The target was bacterial small ribosomal subunit protein bS20.

Target sequence: MPRHESAKKRMRQNEKRQKRNKSQKSRVRTKIKTLRSLDDKEEAEELLNDVKGDLDRLAAKGIIHENKAANRKSKLEKHVDALE

Starting nanobody (VHH), numbered sequentially along the chain: EVQLVESGGGLVQPGGSLRLSCAASGFPFEYRGLSWVRQAPGKGLEWIGRINHRGGTRYNPSLKSLVTISRDNSKNTLYLQMNSLRAEDTATYYCARGVDLKGGEPHTKGAYWGQGTTVTVSS

A model of the two together, with the target as the first chain:
């Protein structure tokens, strides 16, 4: 049986998954950049809630480690807390 | 660079309706809140309302029954629907990013503004 065909299928599936994961991480990175640029605490708190959820979802899917998600949430929470 | 371009202004009769548009570019529109502000001839700035990144709105209480703010993130466009227009609604209407309301007045430090679109309400 064609062992090459099974390996090709696994390779294509891995490439699709990697592209999807990269896209998800890129969107969250842009959201974090946007959050760090905000001066208004109310707007920042609203976006922070979205970012925290996104980080939890990335960790649940195994795209980032749980410790990375927790560290980023903590740093972002401190940043937003310091806004007026 | 950040650009905000208003359109849809013009002459409208009292009691009429008008929808203004604001085309946005140069920033992640879907993650930012945006505001509408107006200025009647010879008057100061009057804040109309704001829509946050999730579509939640907050309005000037004296205009709340007359206006609706909405957004279309697929078109990077902000909208202002105005109904039951009166002569006193004659103004230049601006779309803005980063406008705060402090002490009852719009705070404009660091804000980005469009050039405005003029609405004239006249018989």
């Amino acid at each position: 049986m064609p062992r090459h065909e099974s390996a090709k299928k696994r390779m294509r599936q891995n490439e699709k998954r990697q592209k999807r994961n990269k896209s998800q991480k890129s969107r969250v990175r842009t959201k974090i950049k946007t959050l760090r640029s905000l001066d208004d605490k109310e707007e920042a708190e609203e976006l922070l809630n979205d970012v925290k959820g996104d980080l939890d979802r990335l960790a649940a899917k195994g795209i980032i480690h749980e410790n990375k998600a927790a560290n980023r949430k903590s740093k972002l929470e401190k940043h937003v807390d310091a806004l007026e | 660079e950040v650009q905000l371009v208003e359109s849809g202004g013009g002459l409208v009769q009292p009691g009429g309706s008008l929808r203004l548009s604001c085309a946005a570019s140069g920033f992640p529109f879907e993650y930012r809140g945006l505001s509408w502000v107006r200025q009647a001839p010879g008057k100061g700035l009057e804040w109309i309302g704001r829509i946050n990144h999730r579509g939640g709105t907050r309005y000037n209480p004296s205009l709340k029954s007359l206006v609706t703010i909405s957004r279309d993130n697929s078109k990077n466009t902000l909208y202002l629907q105005m109904n039951s227009l009166r002569a006193e609604d004659t103004a230049t209407y601006y779309c803005a990013r980063g406008v705060d309301l402090k002490g009852g007045e719009p705070h404009t430090k660091g804000a980005y503004w469009g050039q405005g679109t003029t609405v004239t309400v006249s018989s």

All structures and binding effects described here were computed, and none was measured.

## Round 1: Asn52

Binder Asn52, in CDR2, lay against target Glu46 and hydrogen-bonded to it. Changing Asn52 to Asp was predicted to impair binding severely. No reliable bound structure emerged, probably because a hydrogen-bond donor had become a negative charge facing another.

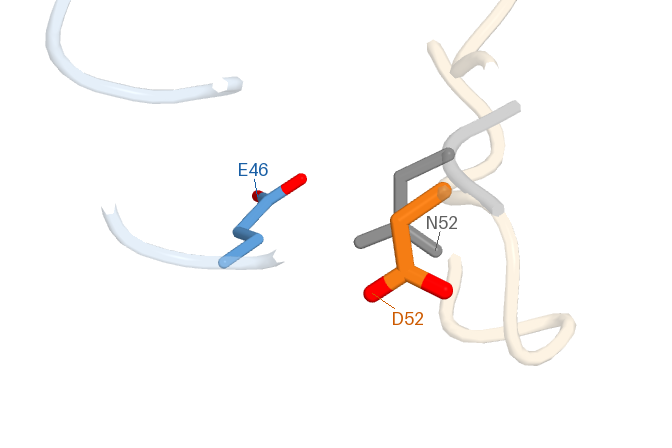
Asn52 to Asp beside target Glu46, with the old side chain gray, the new one orange and target residues blue. Each close-up shows one of several predicted models, with close polar atoms joined by dashes; the text follows the consensus of the predictions, so the two can differ.

## Round 2: Arg32 and Asp100

This round changed binder Arg32 to Tyr in CDR1 and Asp100 to Arg in CDR3. Arg32 had touched target Thr34 and Leu38 and formed a salt bridge with Glu43, while Asp100 had sat near the like charge of target Asp40. The variant ranked far worse and could not be placed on the target with confidence. Losing the salt bridge may have contributed, but the two effects were not separable.

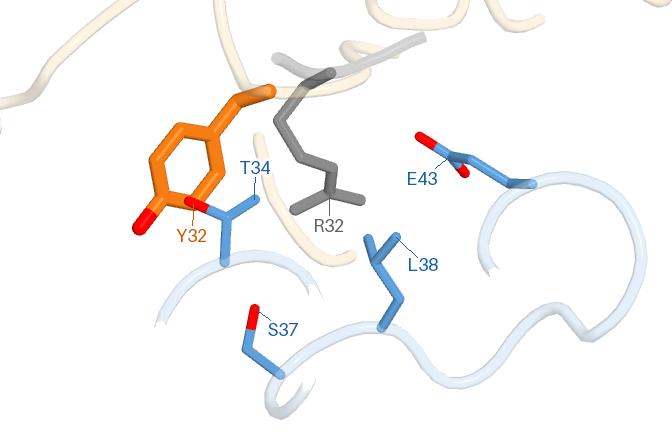
Arg32 to Tyr, with target Thr34, Ser37, Leu38 and Glu43.

## Round 3: Arg58

Binder Arg58, a CDR2 residue paired with target Glu42, was changed to His. The ranking was essentially unchanged, and the starting design was kept. His58 made no lasting contact, but among other small shifts, binder Arg50 moved its salt bridge from target Glu43 to Glu42, which may have compensated.

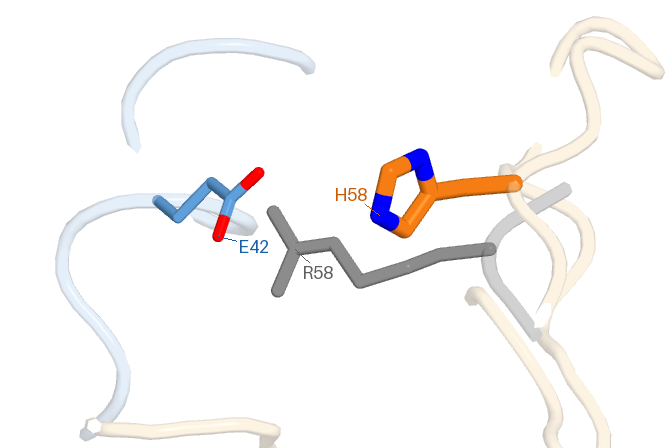
Arg58 to His, with target Glu42.

## Round 4: His53

In CDR2, binder His53 rested against target Glu46 and Leu47 and hydrogen-bonded to Asp50. With His53 changed to Tyr, the nanobody was expected to be a much weaker binder. Its placement was uncertain; the larger ring may have been unable to fit while keeping the hydrogen bond.

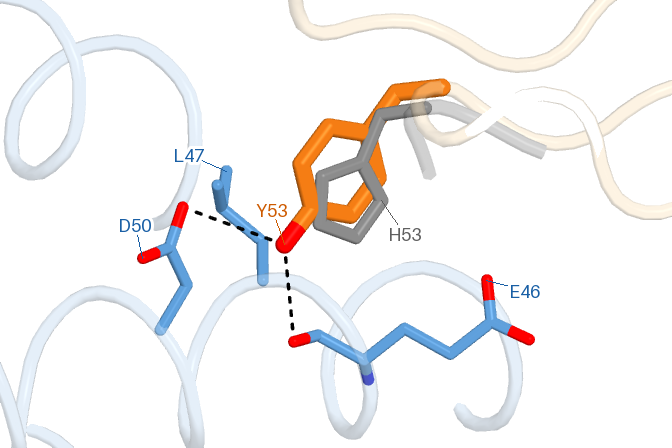
His53 to Tyr, with target Glu46, Leu47 and Asp50.

## Round 5: Tyr31 and His53

Binder Tyr31 to Lys, in CDR1, was combined with His53 to Ala. Tyr31 had covered target Thr30, Lys31 and Thr34, and His53 had met target Glu46, Leu47 and Asp50. Together the changes were predicted to impair binding greatly, and no dependable complex was obtained. Both removed a ring from the interface, and the new lysine may also have been repelled by target Lys31.

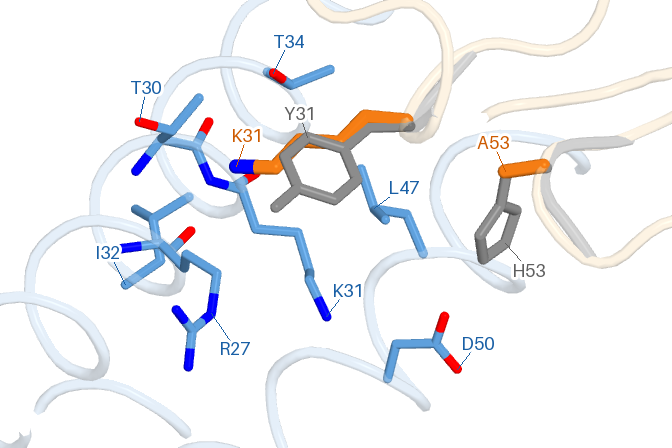
Tyr31 to Lys and His53 to Ala, overlaid on the earlier pose, with target residues including Thr30, Lys31, Thr34, Leu47 and Asp50.

## Round 6: Tyr31 and Arg32

The next variant changed binder Tyr31 to Phe and Arg32 to Tyr. Between them, the old residues had contacted target Thr30, Lys31, Thr34, Leu38 and Glu43. It ranked far worse, with no well-defined binding mode. It shared Tyr32 with round 2, which cast suspicion on that change without isolating it.

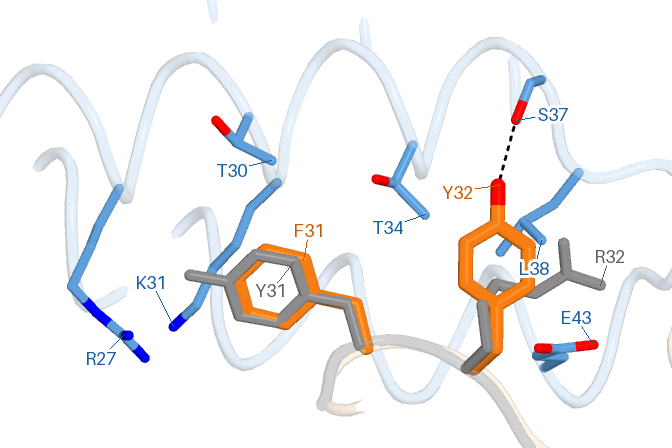
Tyr31 to Phe and Arg32 to Tyr, with target residues including Thr30, Lys31, Thr34, Leu38 and Glu43.

## Round 7: Arg50 and Asp100

Binder Arg50 to Ile, in CDR2, was paired with Asp100 to Gly. Arg50 had formed a salt bridge with target Glu43, and Asp100 had lain near target Asp40. A much weaker binder was expected, and its position on the target was unresolved. Removing a positive charge from this acidic patch was a plausible cause, though glycine could also have loosened CDR3.

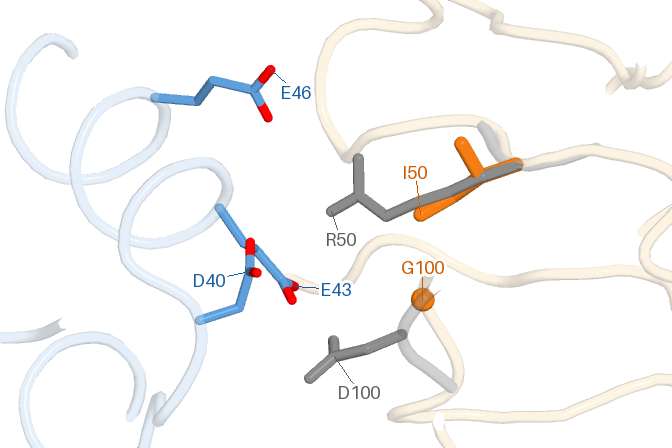
Arg50 to Ile and Asp100 to Gly, overlaid on the earlier pose, with target Asp40, Glu43 and Glu46.

## Round 8: Tyr31

Binder Tyr31, which lay across target Thr30, Lys31 and Thr34, was changed to Phe on its own. This was predicted to improve binding, and the variant became the best design so far. Phe31 kept those contacts and also reached target Arg27. New salt bridges joined binder Glu30 to target Arg27 and binder Arg50 to target Glu46. Dropping the hydroxyl may have let the ring settle more closely against the helix.

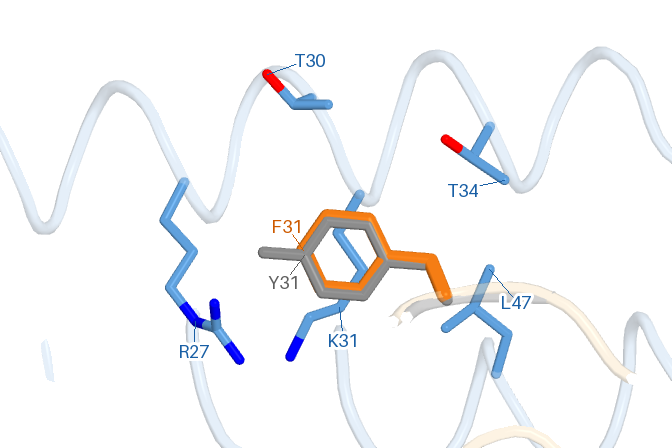
Tyr31 to Phe, with target Arg27, Thr30, Lys31, Thr34 and Leu47.

## Round 9: Pro106

Binder Pro106, a CDR3 residue without a persistent target contact, was changed to Leu. The variant ranked better and was carried forward. Leu106 made no persistent contact either, but binder Lys102 gained a salt bridge to target Asp40, and binder Asp100 no longer sat near that acid. The bridge from binder Arg58 to target Glu42 was lost. Replacing the rigid proline may have let the loop arrange its charges more favorably.

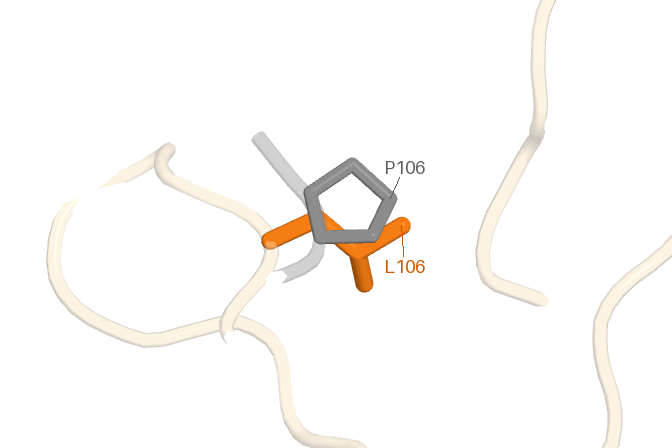
Pro106 to Leu, with no target residue near enough to be drawn.

## Round 10: Arg32

Binder Arg32 to Tyr was next tried alone, replacing the residue that touched target Thr34 and Leu38 and paired with Glu43. It ranked far worse than the best design so far and was not kept. Tyr32 still met Thr34 and Leu38 and added a hydrogen bond to target Ser37, which apparently did not make up for the lost Glu43 salt bridge in this setting.

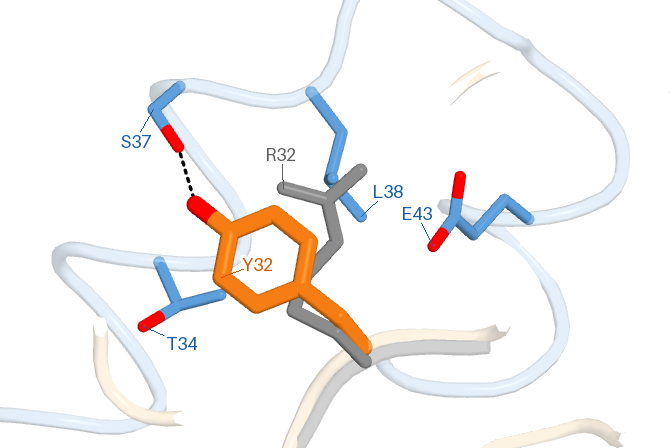
Arg32 to Tyr, with target Thr34, Ser37, Leu38 and Glu43.

## Round 11: Arg32 and Gly33

Binder Arg32 to Tyr was combined with the neighboring Gly33 to Ala. Both old residues had engaged target Glu43, Arg32 through its charge and Gly33 through a backbone hydrogen bond. The result was expected to be a stronger binder, and both changes were retained.

Tyr32 made the same contacts as in round 10, while Ala33 kept the backbone bond and also pressed against Glu43. Binder Arg58 regained target Glu42, although binder Asp100 again approached target Asp40. Only Ala33 distinguished this variant from the previous one. Its methyl group may have restored contact with Glu43 or steadied the loop around the tyrosine.

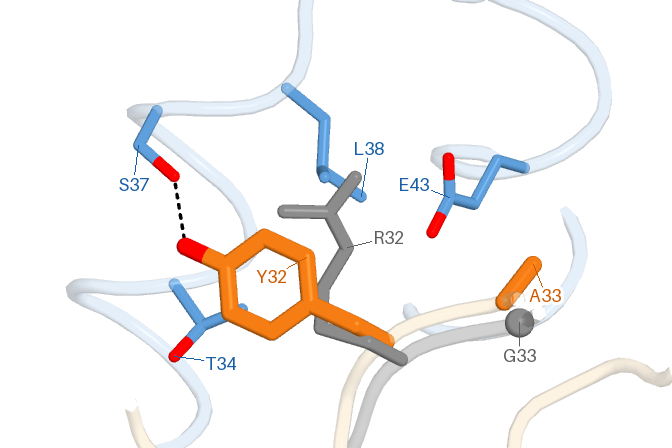
Arg32 to Tyr and Gly33 to Ala, with target Thr34, Ser37, Leu38 and Glu43.

## Round 12: Phe31 and Tyr32

This round changed binder Phe31 to Gln and Tyr32 to Trp. Phe31 had contacted target Arg27, Thr30, Lys31 and Thr34, and Tyr32 had contacted target Thr34, Ser37 and Leu38. The pair was predicted to impair binding sharply and gave no trustworthy complex. Glutamine may have been too polar, tryptophan too bulky, or both.

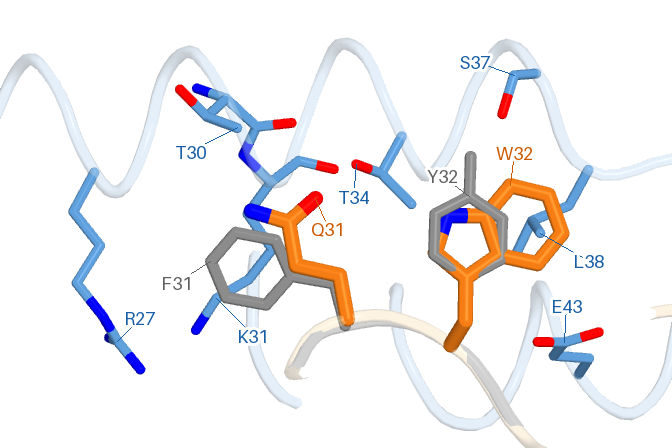
Phe31 to Gln and Tyr32 to Trp, overlaid on the earlier pose, with target residues including Arg27, Lys31, Thr34, Ser37 and Leu38.

## Round 13: Phe31 and Lys102

Binder Phe31 to Tyr was tried with Lys102 to Ile. Phe31 had lain along the target helix from Arg27 to Thr34, and Lys102 had paired with target Asp40. The variant ranked far worse, and its bound position was uncertain. The returning hydroxyl, disfavored in round 8, and the loss of the lysine's charge could both have contributed.

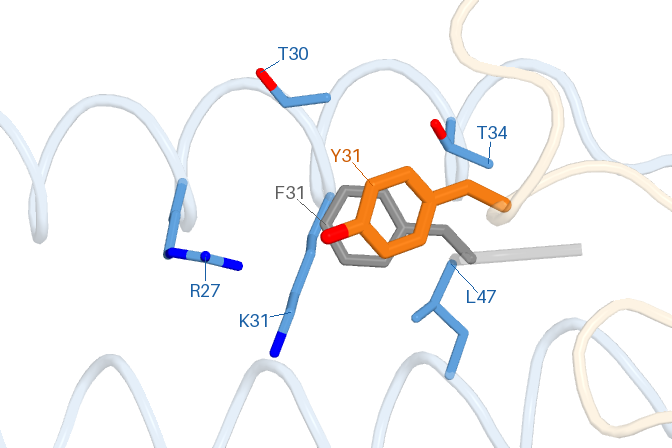
Phe31 to Tyr, with target Arg27, Thr30, Lys31, Thr34 and Leu47.

## Round 14: Asp100

Binder Asp100, then close to target Asp40 and Glu42, was changed to Glu. Predicted binding stayed about level, so Asp100 remained. Glu100 touched Asp40 but also came near target Glu43, and the added contact may have been offset by added repulsion.

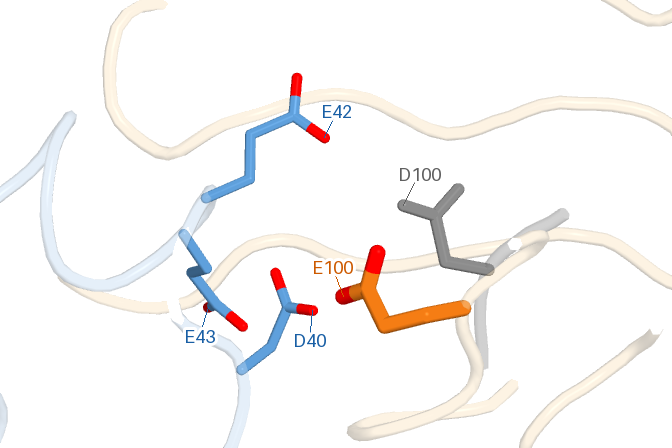
Asp100 to Glu, with target Asp40, Glu42 and Glu43.

## Round 15: Phe31

Binder Phe31 to Glu replaced the ring that rested on target Arg27, Thr30, Lys31 and Thr34. This variant was expected to be a far weaker binder and had no clear placement. Despite the basic target residues nearby, the site seemed to favor a nonpolar surface over an opposite charge.

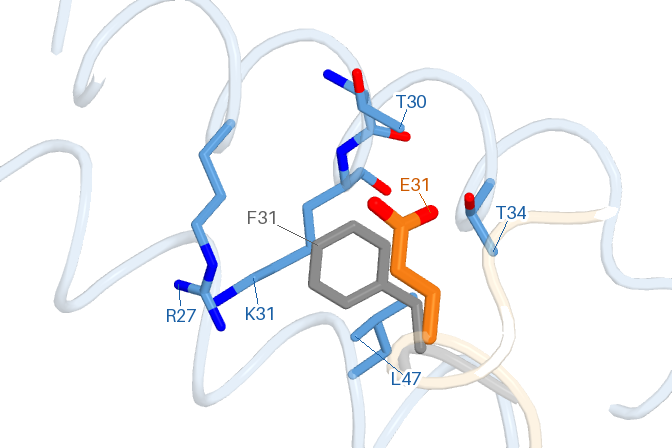
Phe31 to Glu, overlaid on the earlier pose, with target Arg27, Thr30, Lys31, Thr34 and Leu47.

## Round 16: Phe31

Binder Phe31, on the same target patch, was changed to His. The variant ranked far worse, and no reliable contacts could be assigned. Histidine is smaller and more polar than phenylalanine, suggesting that an aromatic ring alone was not enough.

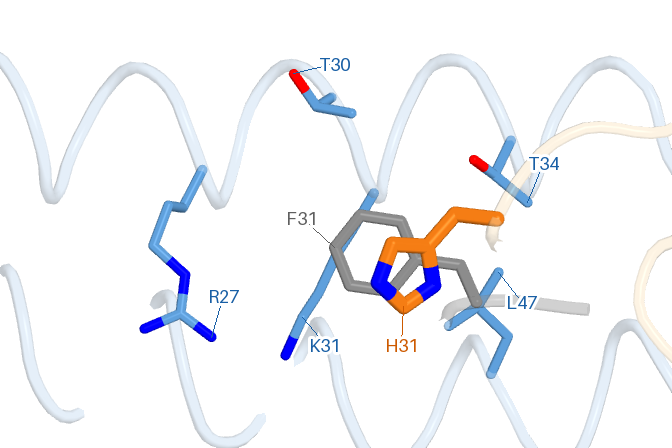
Phe31 to His, with target Arg27, Thr30, Lys31, Thr34 and Leu47.

## Final design and target preferences

The best design overall came from round 11 and ranked far better than the start, with a confidently predicted interface. It carried Tyr31 to Phe, Arg32 to Tyr, Gly33 to Ala and Pro106 to Leu.

Final sequence: EVQLVESGGGLVQPGGSLRLSCAASGFPFEFYALSWVRQAPGKGLEWIGRINHRGGTRYNPSLKSLVTISRDNSKNTLYLQMNSLRAEDTATYYCARGVDLKGGELHTKGAYWGQGTTVTVSS

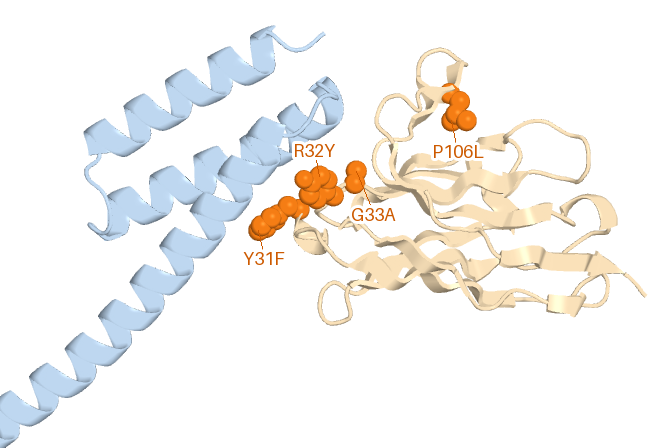
The final complex, with the target pale blue, the binder pale orange and side chains that differ from the start as orange spheres.

In CDR1, the predictions favored a nonpolar ring at binder position 31, lying on target Arg27, Thr30, Lys31 and Thr34. Phe outranked Tyr there, and His and Glu fell far behind. Binder Tyr32, against target Thr34, Ser37 and Leu38, was favored only alongside Ala33, which met target Glu43. Ala33 was never tried with Arg32.

On the target's acidic stretch, the predictions favored hydrogen-bond donors and positive charges. Binder Arg50 and Asn52 faced target Glu46, binder His53 and Arg54 faced target Asp50, and binder Lys102 faced target Asp40. Binder Arg58 tolerated His, and Leu106 appeared to help indirectly. The changes to avoid were an acid at binder position 52, Tyr at 53, polar replacements at 31, and Tyr32 beside Gly33. Removing the charge at 50 or 102 also looked unfavorable, although each was tested only together with another change.